# Questions for a binder: what suits this helical target?

The target is a nucleotidyltransferase substrate binding protein of the TIGR01987 family, from Bacteroidota; the chain shown may be one domain of it. The binder is a small helical protein.

Target sequence: MDTRWIQRFNNLNKAISSLSVSLLEDTSNNITLRAGVIQFFEMTFVLAWKTLKDYLNEIGYDEVNSPRSAIKKAFEIGIVDDGHLWLKALEDRNLTAHTYEEETAIEVERLIRESYYPMVLELQKKLEQVRNAEGV

Starting binder: SNIVTISDEQLEELAQAILELYGQYRQAFLNNLDSDDVFEGFLENLERLFELARIAGNDGIVDEDEVRRTLGDTRAFNARVEAEQAAAQ

Modelled complex:
Amino acid sequence: MDTRWIQRFNNLNKAISSLSVSLLEDTSNNITLRAGVIQFFEMTFVLAWKTLKDYLNEIGYDEVNSPRSAIKKAFEIGIVDDGHLWLKALEDRNLTAHTYEEETAIEVERLIRESYYPMVLELQKKLEQVRNAEGV
Amino acid sequence: SNIVTISDEQLEELAQAILELYGQYRQAFLNNLDSDDVFEGFLENLERLFELARIAGNDGIVDEDEVRRTLGDTRAFNARVEAEQAAAQ
């Protein structure tokens, strides 16, 4: 009997798994693989902030209704440690828009591998702790 | 099956399909069409496209019938989600 945020967290975990597998590939000479990695991250990012929104609404923060507000509140209450990095990911037009230009796509993928994927894994660990503390 | 050498145009077609799938996904989620079924459909279609790209990149060849089928299935999925969004509006 899963609550709404736990149901969305389960989907977030599936997206993270797909992203993790995709990051094992060498994308140097494959524009399509690079596009796929970026899109797995975009799916993951959307699920991450919507999971945060659902959790925050459940614990009483009904005013949280946007990606920015979810990130800010999550940082305020300690679910997210690096609010600046999350807001940078949100504000990066190249991450949230389609990118065919090779130089732009290479930079976006680098940011995912070096910064945003570790950031999402950190959130996953924190939300797992929250789920376990709520018990069964 | 119909195994062929992948062309640059086919690789770009797969990349375009991935971006179109994401565009539909983003619109669906922004418009609150974000059920488990919708999410699973997006993830499954993206995984199929990515696997074709992986095989093409590693081996230089693909099953052309599988490429055609995957592109068609993805377009049909996108059309279905778009119709559901319009009906919800």

The site is mostly helical. Its apolar part includes Leu33, Val37, Phe40, Met43 and Val46; around it lie the charged residues Arg4, Arg8, Lys14, Glu42, Lys50 and Arg93, with Glu25 and Asn30 in loops. The binder covers it with its first two helices and the loop between them.

Structures and binding changes alike are computed here, and no measurement has confirmed them. Each step edits the best design so far. Replacements are kept only if binding is predicted to improve; otherwise they are dropped.

## 1. Leu14 and Ala53

Is the variant with isoleucine in place of Leu14 and arginine in place of Ala53 worth pursuing for binding? Leu14, in the binder's helix 1, only grazes the target's Thr32. Ala53, in helix 2, packs against Thr32 and Leu33, and its backbone hydrogen-bonds to Asn30.

Result: No, it is predicted to bind far worse. The model finds no reliable placement, so new contacts can't be read. Arginine is probably too long and charged for a spot filled by small alanine.

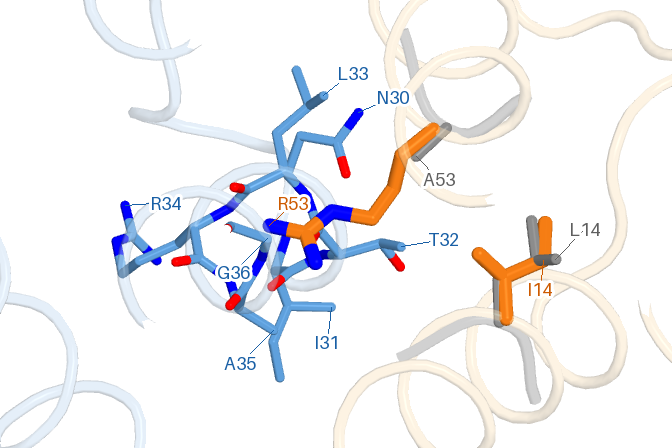
Close-up of arginine in place of Ala53 and isoleucine in place of Leu14, laid onto the earlier design's pose, with old side chains gray, new ones orange and target residues, including Asn30, Thr32 and Leu33, blue. Only one of the repeated predictions is pictured each time, with dashes for its possible hydrogen bonds; some don't hold up in repeat predictions, and the text doesn't count them.

## 2. Leu43 and Ala53

Is valine in place of Leu43, with leucine in place of Ala53, an upgrade over the best design so far? Leu43, in helix 2, packs on the target's Lys14, Phe40 and Met43. Ala53 sits against Asn30, Thr32 and Leu33.

Result: No, it's a large predicted downgrade. Again the modelled pose can't be trusted. Leucine is apolar, so charge can't be the problem at 53 here; its added bulk may be, though the change at 43 is not separated from it.

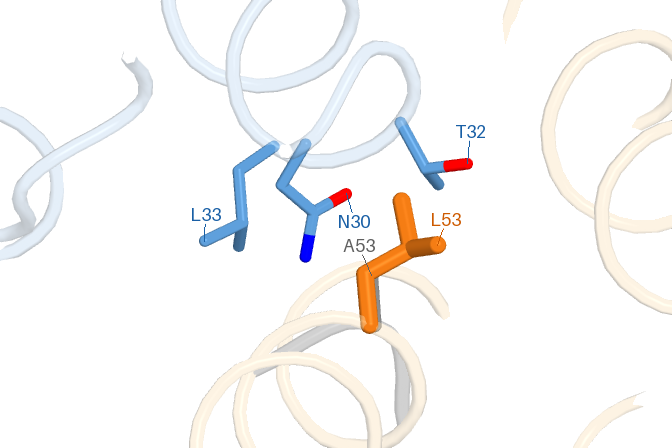
Close-up of leucine in place of Ala53, laid onto the earlier design's pose, with target Asn30, Thr32 and Leu33.

## 3. Leu11 and Leu19

Is binding gained or reduced with phenylalanine in place of Leu11 and isoleucine in place of Leu19? Both sit in helix 1. Leu11's backbone hydrogen-bonds to the target's Thr32, and Leu19 packs on Tyr100.

Result: Reduced, by prediction. Phe11 now packs on Asn30, while Ile19 holds nothing steadily. Ile18 also loses Gly36, and Tyr25 loses Val46. This thinner apolar contact along helix 1 may explain the drop.

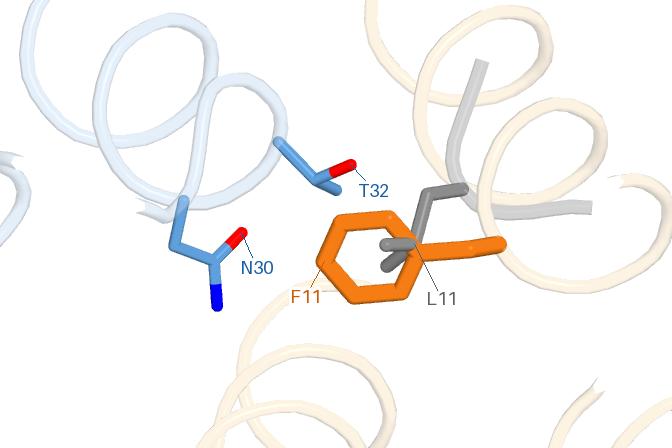
Close-up of phenylalanine in place of Leu11, with target Asn30 and Thr32.

## 4. Leu11, Glu47 and Arg54

Is the variant with isoleucine in place of Leu11, glutamine in place of Glu47 and alanine in place of Arg54 worth pursuing for binding? Leu11's backbone bonds to Thr32. In helix 2, Glu47 hydrogen-bonds to the target's Ser18 and packs on Phe40, and Arg54 packs on Glu25.

Result: No, it is predicted to bind worse. Gln47 and Ala54 keep the old contacts, but Ile11 loses its own. Packing by Ile18, Tyr25 and Phe39 also thins. The contacts don't show which replacement is responsible.

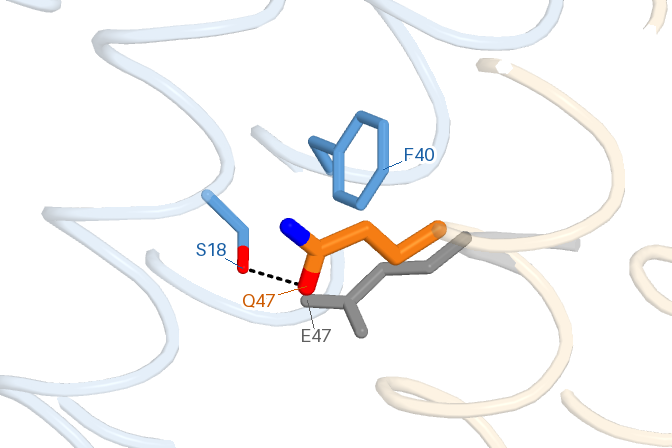
Close-up of glutamine in place of Glu47, with target Ser18 and Phe40.

## 5. Tyr22, Phe42 and Phe50

Is arginine in place of Tyr22, glutamate in place of Phe42 and arginine in place of Phe50 an upgrade over the best design so far? Tyr22, in helix 1, packs on Gln39 and hydrogen-bonds to Glu42. In helix 2, Phe42 grazes Met43, while Phe50 fills a pocket formed by Ser22, Glu25, Leu33, Gly36, Val37 and Phe40.

Result: No, it's a large predicted downgrade, with no dependable pose. A charged side chain likely suits the largely apolar pocket at 50 poorly.

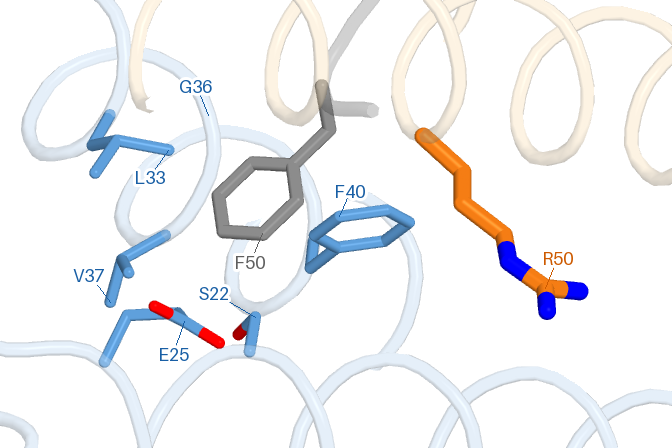
Close-up of arginine in place of Phe50, laid onto the earlier design's pose, with target Ser22, Glu25, Leu33, Gly36, Val37 and Phe40.

## 6. Tyr25 and Ala53

Is binding gained or reduced with tryptophan in place of Tyr25 and leucine in place of Ala53? Tyr25, in helix 1, packs on the target's Met43 and Val46, and its side chain hydrogen-bonds to Met43's backbone. Ala53 meets Asn30, Thr32 and Leu33.

Result: Reduced, and by a wide predicted margin. Trp25 keeps the packing but not the hydrogen bond. Leu53 keeps only Thr32, and Leu11 and Ile18 lose contacts too. The extra bulk may be what disturbs the fit.

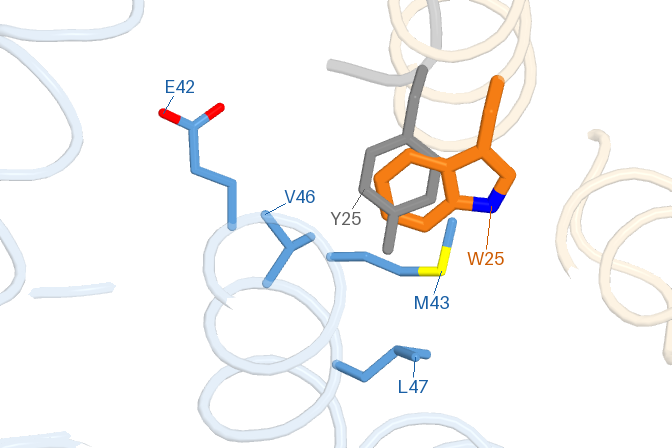
Close-up of tryptophan in place of Tyr25, with target Glu42, Met43, Val46 and Leu47.

## 7. Leu14, Leu19 and Phe50

Is the variant with proline in place of Leu14, phenylalanine in place of Leu19 and isoleucine in place of Phe50 worth pursuing for binding? Leu14 grazes Thr32, Leu19 packs on Tyr100, and Phe50 fills its pocket around Leu33, Val37 and Phe40.

Result: No, it is predicted to bind worse. The pose shifts: Phe19 reaches Ile31, Thr32, Ala35 and Tyr100, and Tyr22 now bonds to Thr32's backbone. Ile50, however, keeps only Gly36 and Phe40, perhaps because it is smaller than phenylalanine.

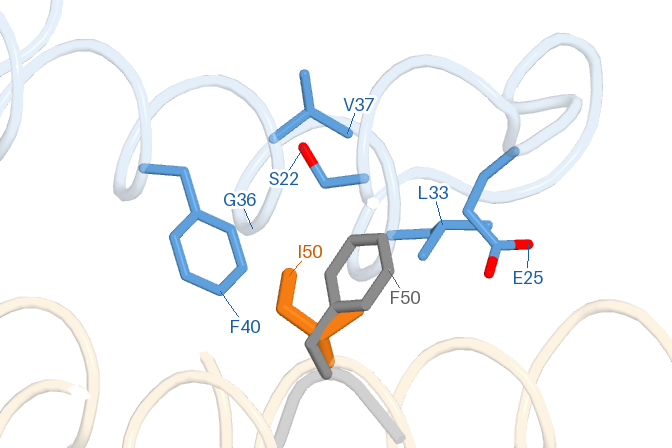
Close-up of isoleucine in place of Phe50, with target Ser22, Glu25, Leu33, Gly36, Val37 and Phe40.

## 8. Ala15, Asp36 and Phe39

Is valine in place of Ala15, alanine in place of Asp36 and methionine in place of Phe39 an upgrade over the best design so far? Ala15, in helix 1, packs on Thr32. In helix 2, Asp36 hydrogen-bonds to the target's Asn11, and Phe39 packs on Asn11, Lys14, Ala15, Met43 and Leu47.

Result: No, it's a large predicted downgrade, and no pose is clear enough to interpret. Alanine can't replace Asp36's polar contact, which may be part of the loss.

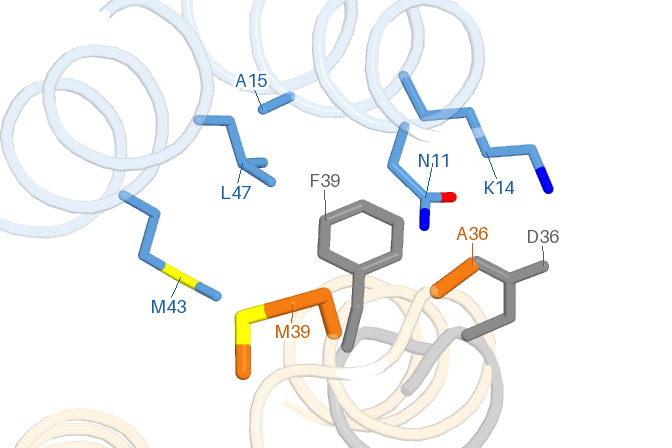
Close-up of methionine in place of Phe39 and alanine in place of Asp36, with target Asn11, Lys14, Ala15, Met43 and Leu47.

## 9. Asp34 and Arg54

Is binding gained or reduced with asparagine in place of Asp34 and lysine in place of Arg54? Asp34, in the loop between the helices, forms salt bridges with the target's Arg8 and Lys50. Arg54 packs on Glu25.

Result: Reduced, and the predicted loss is large. Asn34 still hydrogen-bonds to Lys50 but loses Arg8; Lys54 stays on Glu25. Removing a negative charge between two positive ones is the likely cost.

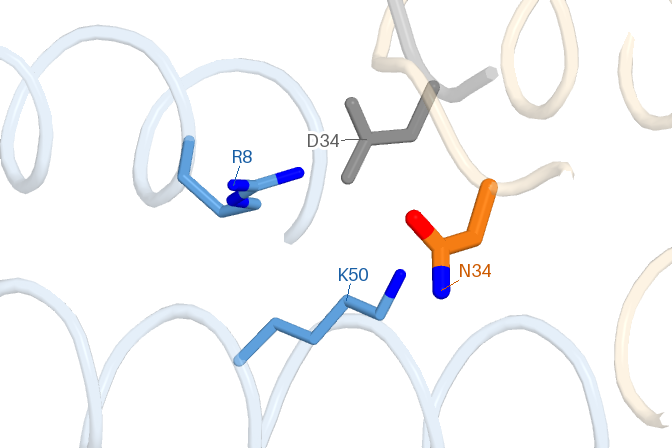
Close-up of asparagine in place of Asp34, with target Arg8 and Lys50.

## 10. Phe42 and Ala53

Is the variant with tryptophan in place of both Phe42 and Ala53 worth pursuing for binding? Phe42 lightly touches Met43, while Ala53 lies close to Asn30, Thr32 and Leu33.

Result: No, it is predicted to bind far worse, and the model can't settle on a pose. Tryptophan is much larger than alanine, so crowding at 53 is a reasonable suspicion, though either replacement could be at fault.

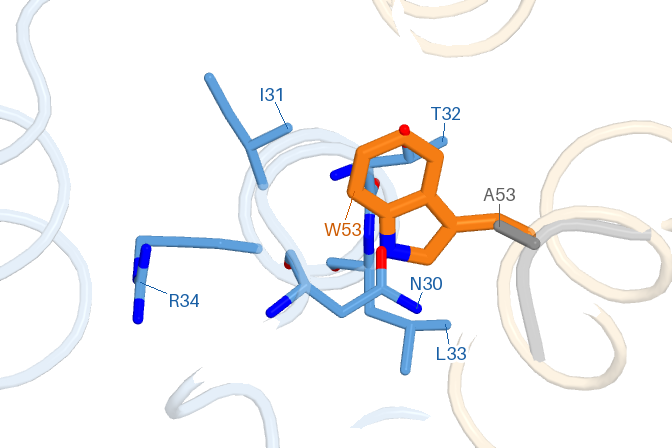
Close-up of tryptophan in place of Ala53, laid onto the earlier design's pose, with target residues including Asn30, Thr32 and Leu33.

## 11. Asn32, Asp34 and Asp36

Is tryptophan in place of Asn32, glutamine in place of Asp34 and serine in place of Asp36 an upgrade over the best design so far? Asn32, in the loop, brushes Lys50. Asp34 pairs with Arg8 and Lys50, and Asp36 hydrogen-bonds to Asn11.

Result: No, it's a large predicted downgrade without a usable pose. Two negative charges disappear beside a positively charged patch, which probably weakens the attraction.

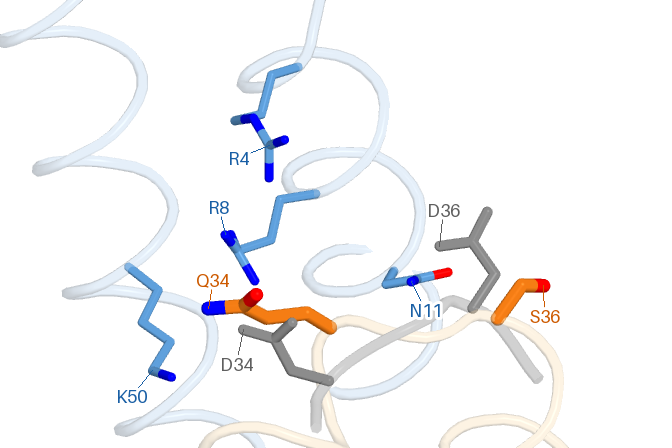
Close-up of glutamine in place of Asp34 and serine in place of Asp36, with target Arg4, Arg8, Asn11 and Lys50.

## 12. Glu12, Phe39 and Phe50

Is binding gained or reduced with leucine in place of Glu12, leucine in place of Phe39 and asparagine in place of Phe50? Glu12, in helix 1, has no steady contact. Phe39 and Phe50 each pack broadly, the first around Met43 and Leu47, the second around Leu33 and Phe40.

Result: Reduced, by a large predicted amount. The pose shifts, Leu39 makes only light contact, and Asn50 keeps just Phe40. Small, polar asparagine is likely a poor filler for an apolar pocket.

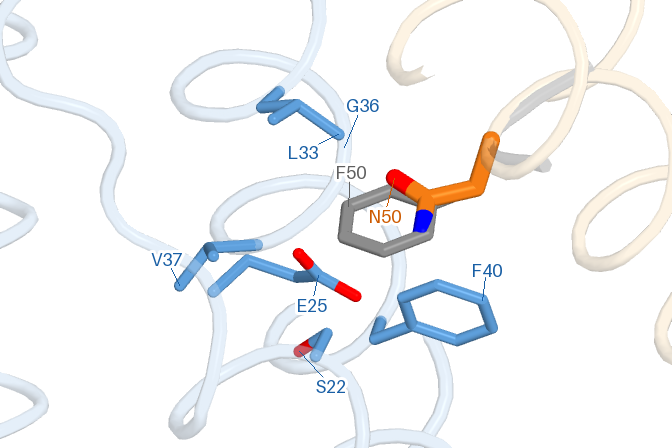
Close-up of asparagine in place of Phe50, with target Ser22, Glu25, Leu33, Gly36, Val37 and Phe40.

## 13. Leu14, Phe39 and Glu47

Is the variant with valine in place of Leu14, isoleucine in place of Phe39 and aspartate in place of Glu47 worth pursuing for binding? Leu14 grazes Thr32, Phe39 packs from Asn11 to Leu47, and Glu47 bonds to Ser18 and packs on Phe40.

Result: No, it is predicted to bind worse. Asp47 keeps both contacts, but Ile39 holds only Leu47. Its smaller, non-aromatic side chain probably covers less of the surface.

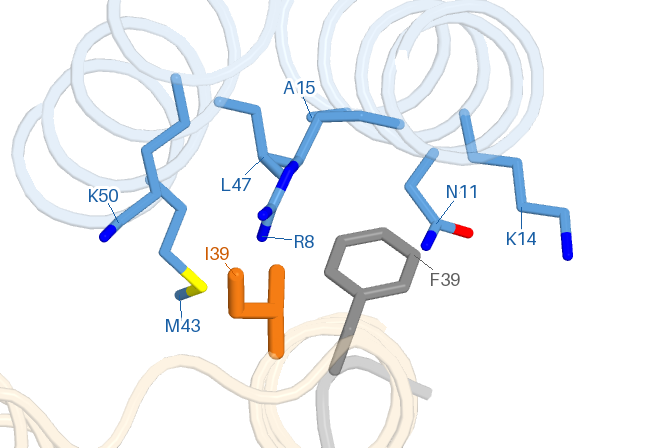
Close-up of isoleucine in place of Phe39, with target residues including Asn11, Lys14, Met43 and Leu47.

## 14. Phe29 and Phe50

Is methionine in place of both Phe29 and Phe50 an upgrade over the best design so far? Phe29, late in helix 1, packs on the target's Val46, Leu47 and Lys50, and its backbone bonds to Lys50. Phe50 fills the Leu33, Val37 and Phe40 pocket.

Result: No, it's a predicted downgrade. Met29 keeps Val46 and the backbone bond; Met50 keeps Leu33, Gly36 and Phe40. Arg54 gains a salt bridge with Glu25, but that doesn't offset the rest. Methionine likely fills these places less fully than an aromatic ring.

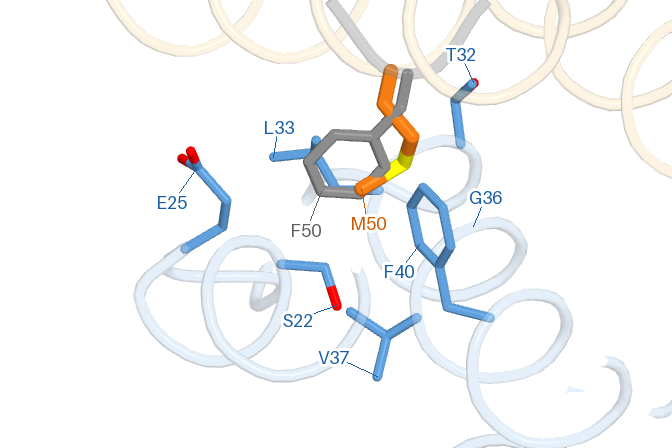
Close-up of methionine in place of Phe50, with target residues including Ser22, Glu25, Leu33, Val37 and Phe40.

## 15. Glu12, Glu51 and Asn78

Is binding gained or reduced with arginine in place of Glu12, aspartate in place of Glu51 and alanine in place of Asn78? These sit in helices 1, 2 and 3, and none steadily touches the target.

Result: Gained, by a large predicted margin, so all three are carried forward. The new residues touch nothing either. Instead, Leu19 moves onto Thr32 and Tyr22 onto Ala35 and Gly36, while Leu11, Ala15 and Ile18 lose contacts. Similar shifts accompany losses in steps 7 and 12, so the contacts don't explain this gain.

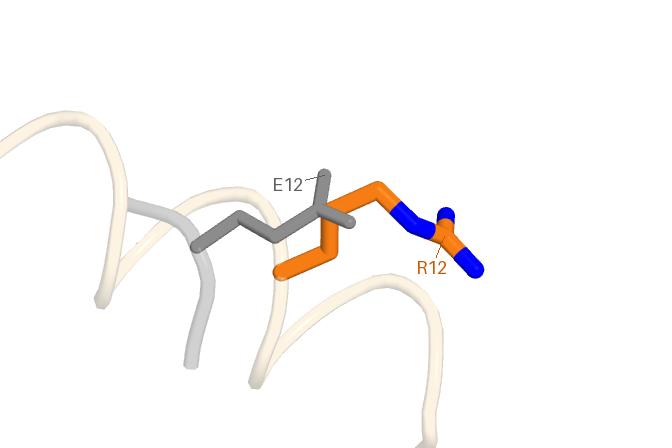
Close-up of arginine in place of Glu12, with the old binder laid onto the new pose and no target residue close enough to be drawn.

## 16. Phe39, Phe50 and Ala53

Is the variant with leucine in place of Phe39, methionine in place of Phe50 and valine in place of Ala53 worth pursuing for binding? Phe39 packs on Asn11, Lys14, Met43 and Leu47; Phe50 fills its pocket; Ala53 packs on Thr32 and bonds through its backbone to Asn30.

Result: No, it is predicted to bind far worse. The pose shifts. Leu39 merely grazes Val46 and Leu47, Met50 again covers less, and Val53 trades its old contacts for Leu33. Losing two aromatic side chains at once is the likeliest cause.

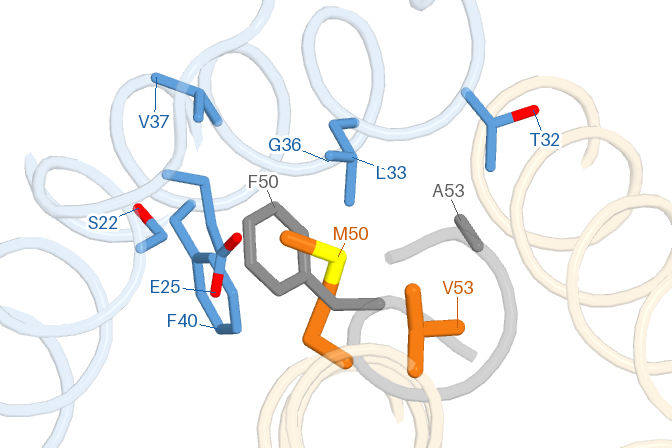
Close-up of methionine in place of Phe50 and valine in place of Ala53, with target residues including Ser22, Glu25, Thr32, Leu33 and Phe40.

## 17. Leu19, Leu33 and Phe50

Is tyrosine in place of Leu19, methionine in place of Leu33 and tyrosine in place of Phe50 an upgrade over the best design so far? Leu19 packs on Thr32. Leu33, in the loop, packs on Val46, and its backbone bonds to Arg8. Phe50 sits in its pocket.

Result: No, it's a large predicted downgrade. Tyr19 reaches Ala35 and Tyr100, and Tyr50 gains a hydrogen bond to Ser22's backbone but loses Val37. Met33 loses its steady contacts, and Arg54 loses its salt bridge with Glu25. Tyrosine's added polar group may suit the pocket at 50 less well.

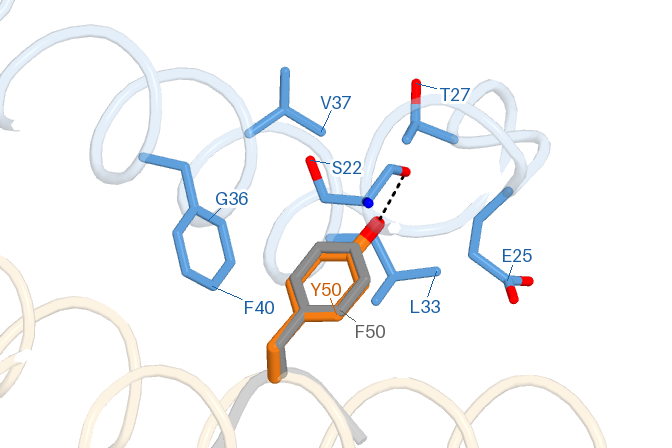
Close-up of tyrosine in place of Phe50, with target residues including Ser22, Glu25, Leu33, Val37 and Phe40.

## 18. Tyr25 and Phe42

Is binding gained or reduced with leucine in place of Tyr25 and valine in place of Phe42? In the current pose Tyr25 only brushes the target's Gln39, and Phe42 only brushes Met43.

Result: Gained, by prediction, so both are carried forward. Leu25 has no steady contact, but Val42 packs on Met43, as Leu43 now does too. Asn58 loses a hydrogen bond to Asn30. A compact apolar residue at 42 may simply fit better beside Met43, though the two replacements are not separated.

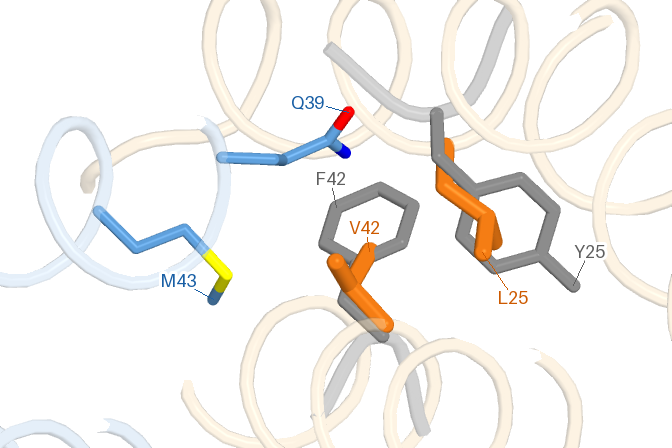
Close-up of valine in place of Phe42 and leucine in place of Tyr25, with target Gln39 and Met43.

## 19. Leu33 and Asn58

Is the variant with aspartate in place of Leu33 and lysine in place of Asn58 worth pursuing for binding? Leu33 packs on Val46 and Lys50, with its backbone bonded to Arg8. Asn58, in helix 2, has no steady contact.

Result: Not for binding; it's predicted to be about the same, and the replacements are dropped. Asp33 keeps the backbone bond and gains a salt bridge with Lys50, but gives up Val46. The new charge pairing may roughly balance the lost apolar packing.

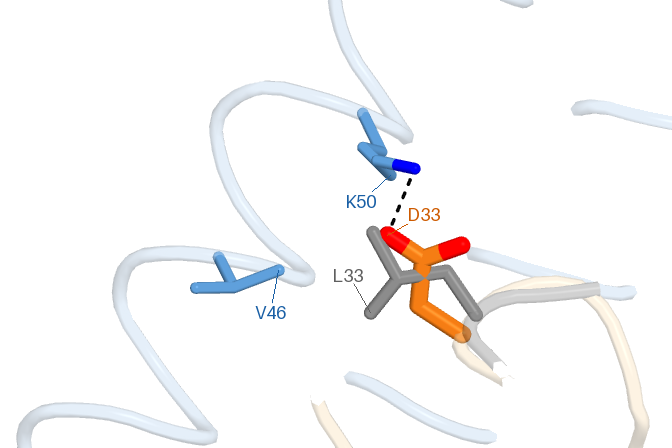
Close-up of aspartate in place of Leu33, with target Val46 and Lys50.

## Which design comes out best?

It is the design from step 18, carrying arginine at 12, leucine at 25, valine at 42, aspartate at 51 and alanine at 78. It is predicted to bind far better than the start.

Final binder: SNIVTISDEQLRELAQAILELYGQLRQAFLNNLDSDDVFEGVLENLERLFDLARIAGNDGIVDEDEVRRTLGDTRAFAARVEAEQAAAQ

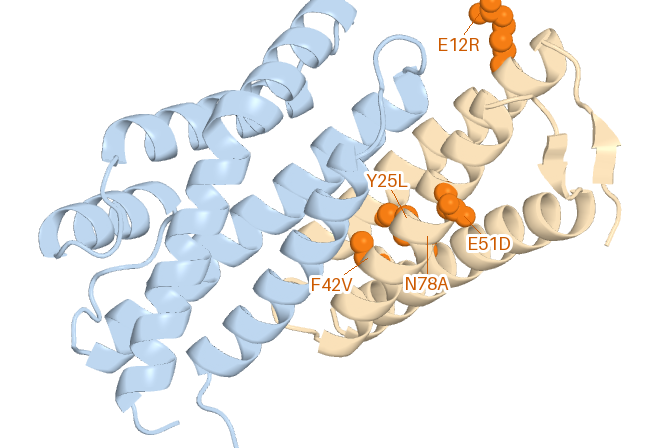
The whole final complex, with the target pale blue, the binder pale orange and the side chains that differ from the start as orange spheres.

## What does this target want from a binder?

The predictions favor large aromatic side chains at two places in helix 2. Phe50 fills the pocket around Leu33, Val37 and Phe40, and Phe39 covers Asn11 to Leu47. Every replacement tried at either position belongs to a weaker predicted design, whether smaller, polar or charged, though always alongside other changes.

They favor negative charge near the target's basic residues. Asp34 faces Arg4 and Arg8 in the final model, and Glu40, never varied, pairs with Lys14. Both variants that neutralize Asp34 fare far worse, again in company.

At 53, small alanine looks safest: every larger residue tried there comes with a large predicted loss, never in isolation. At 42, beside Met43, compact valine appears in a gain, while glutamate and tryptophan appear in losses. At 25, leucine is acceptable in the later pose, even without touching the target. In helix 1, Tyr22 remains useful, bonding to Thr32's backbone, and Arg26 pairs with Glu42.

What should a designer avoid? Chiefly, polar or charged groups in the Phe50 pocket, bulk at 53, and trusting new contacts alone. Several variants gain contacts and still look weaker, while the largest predicted gain comes from residues that never touch the target, for reasons the contacts leave open.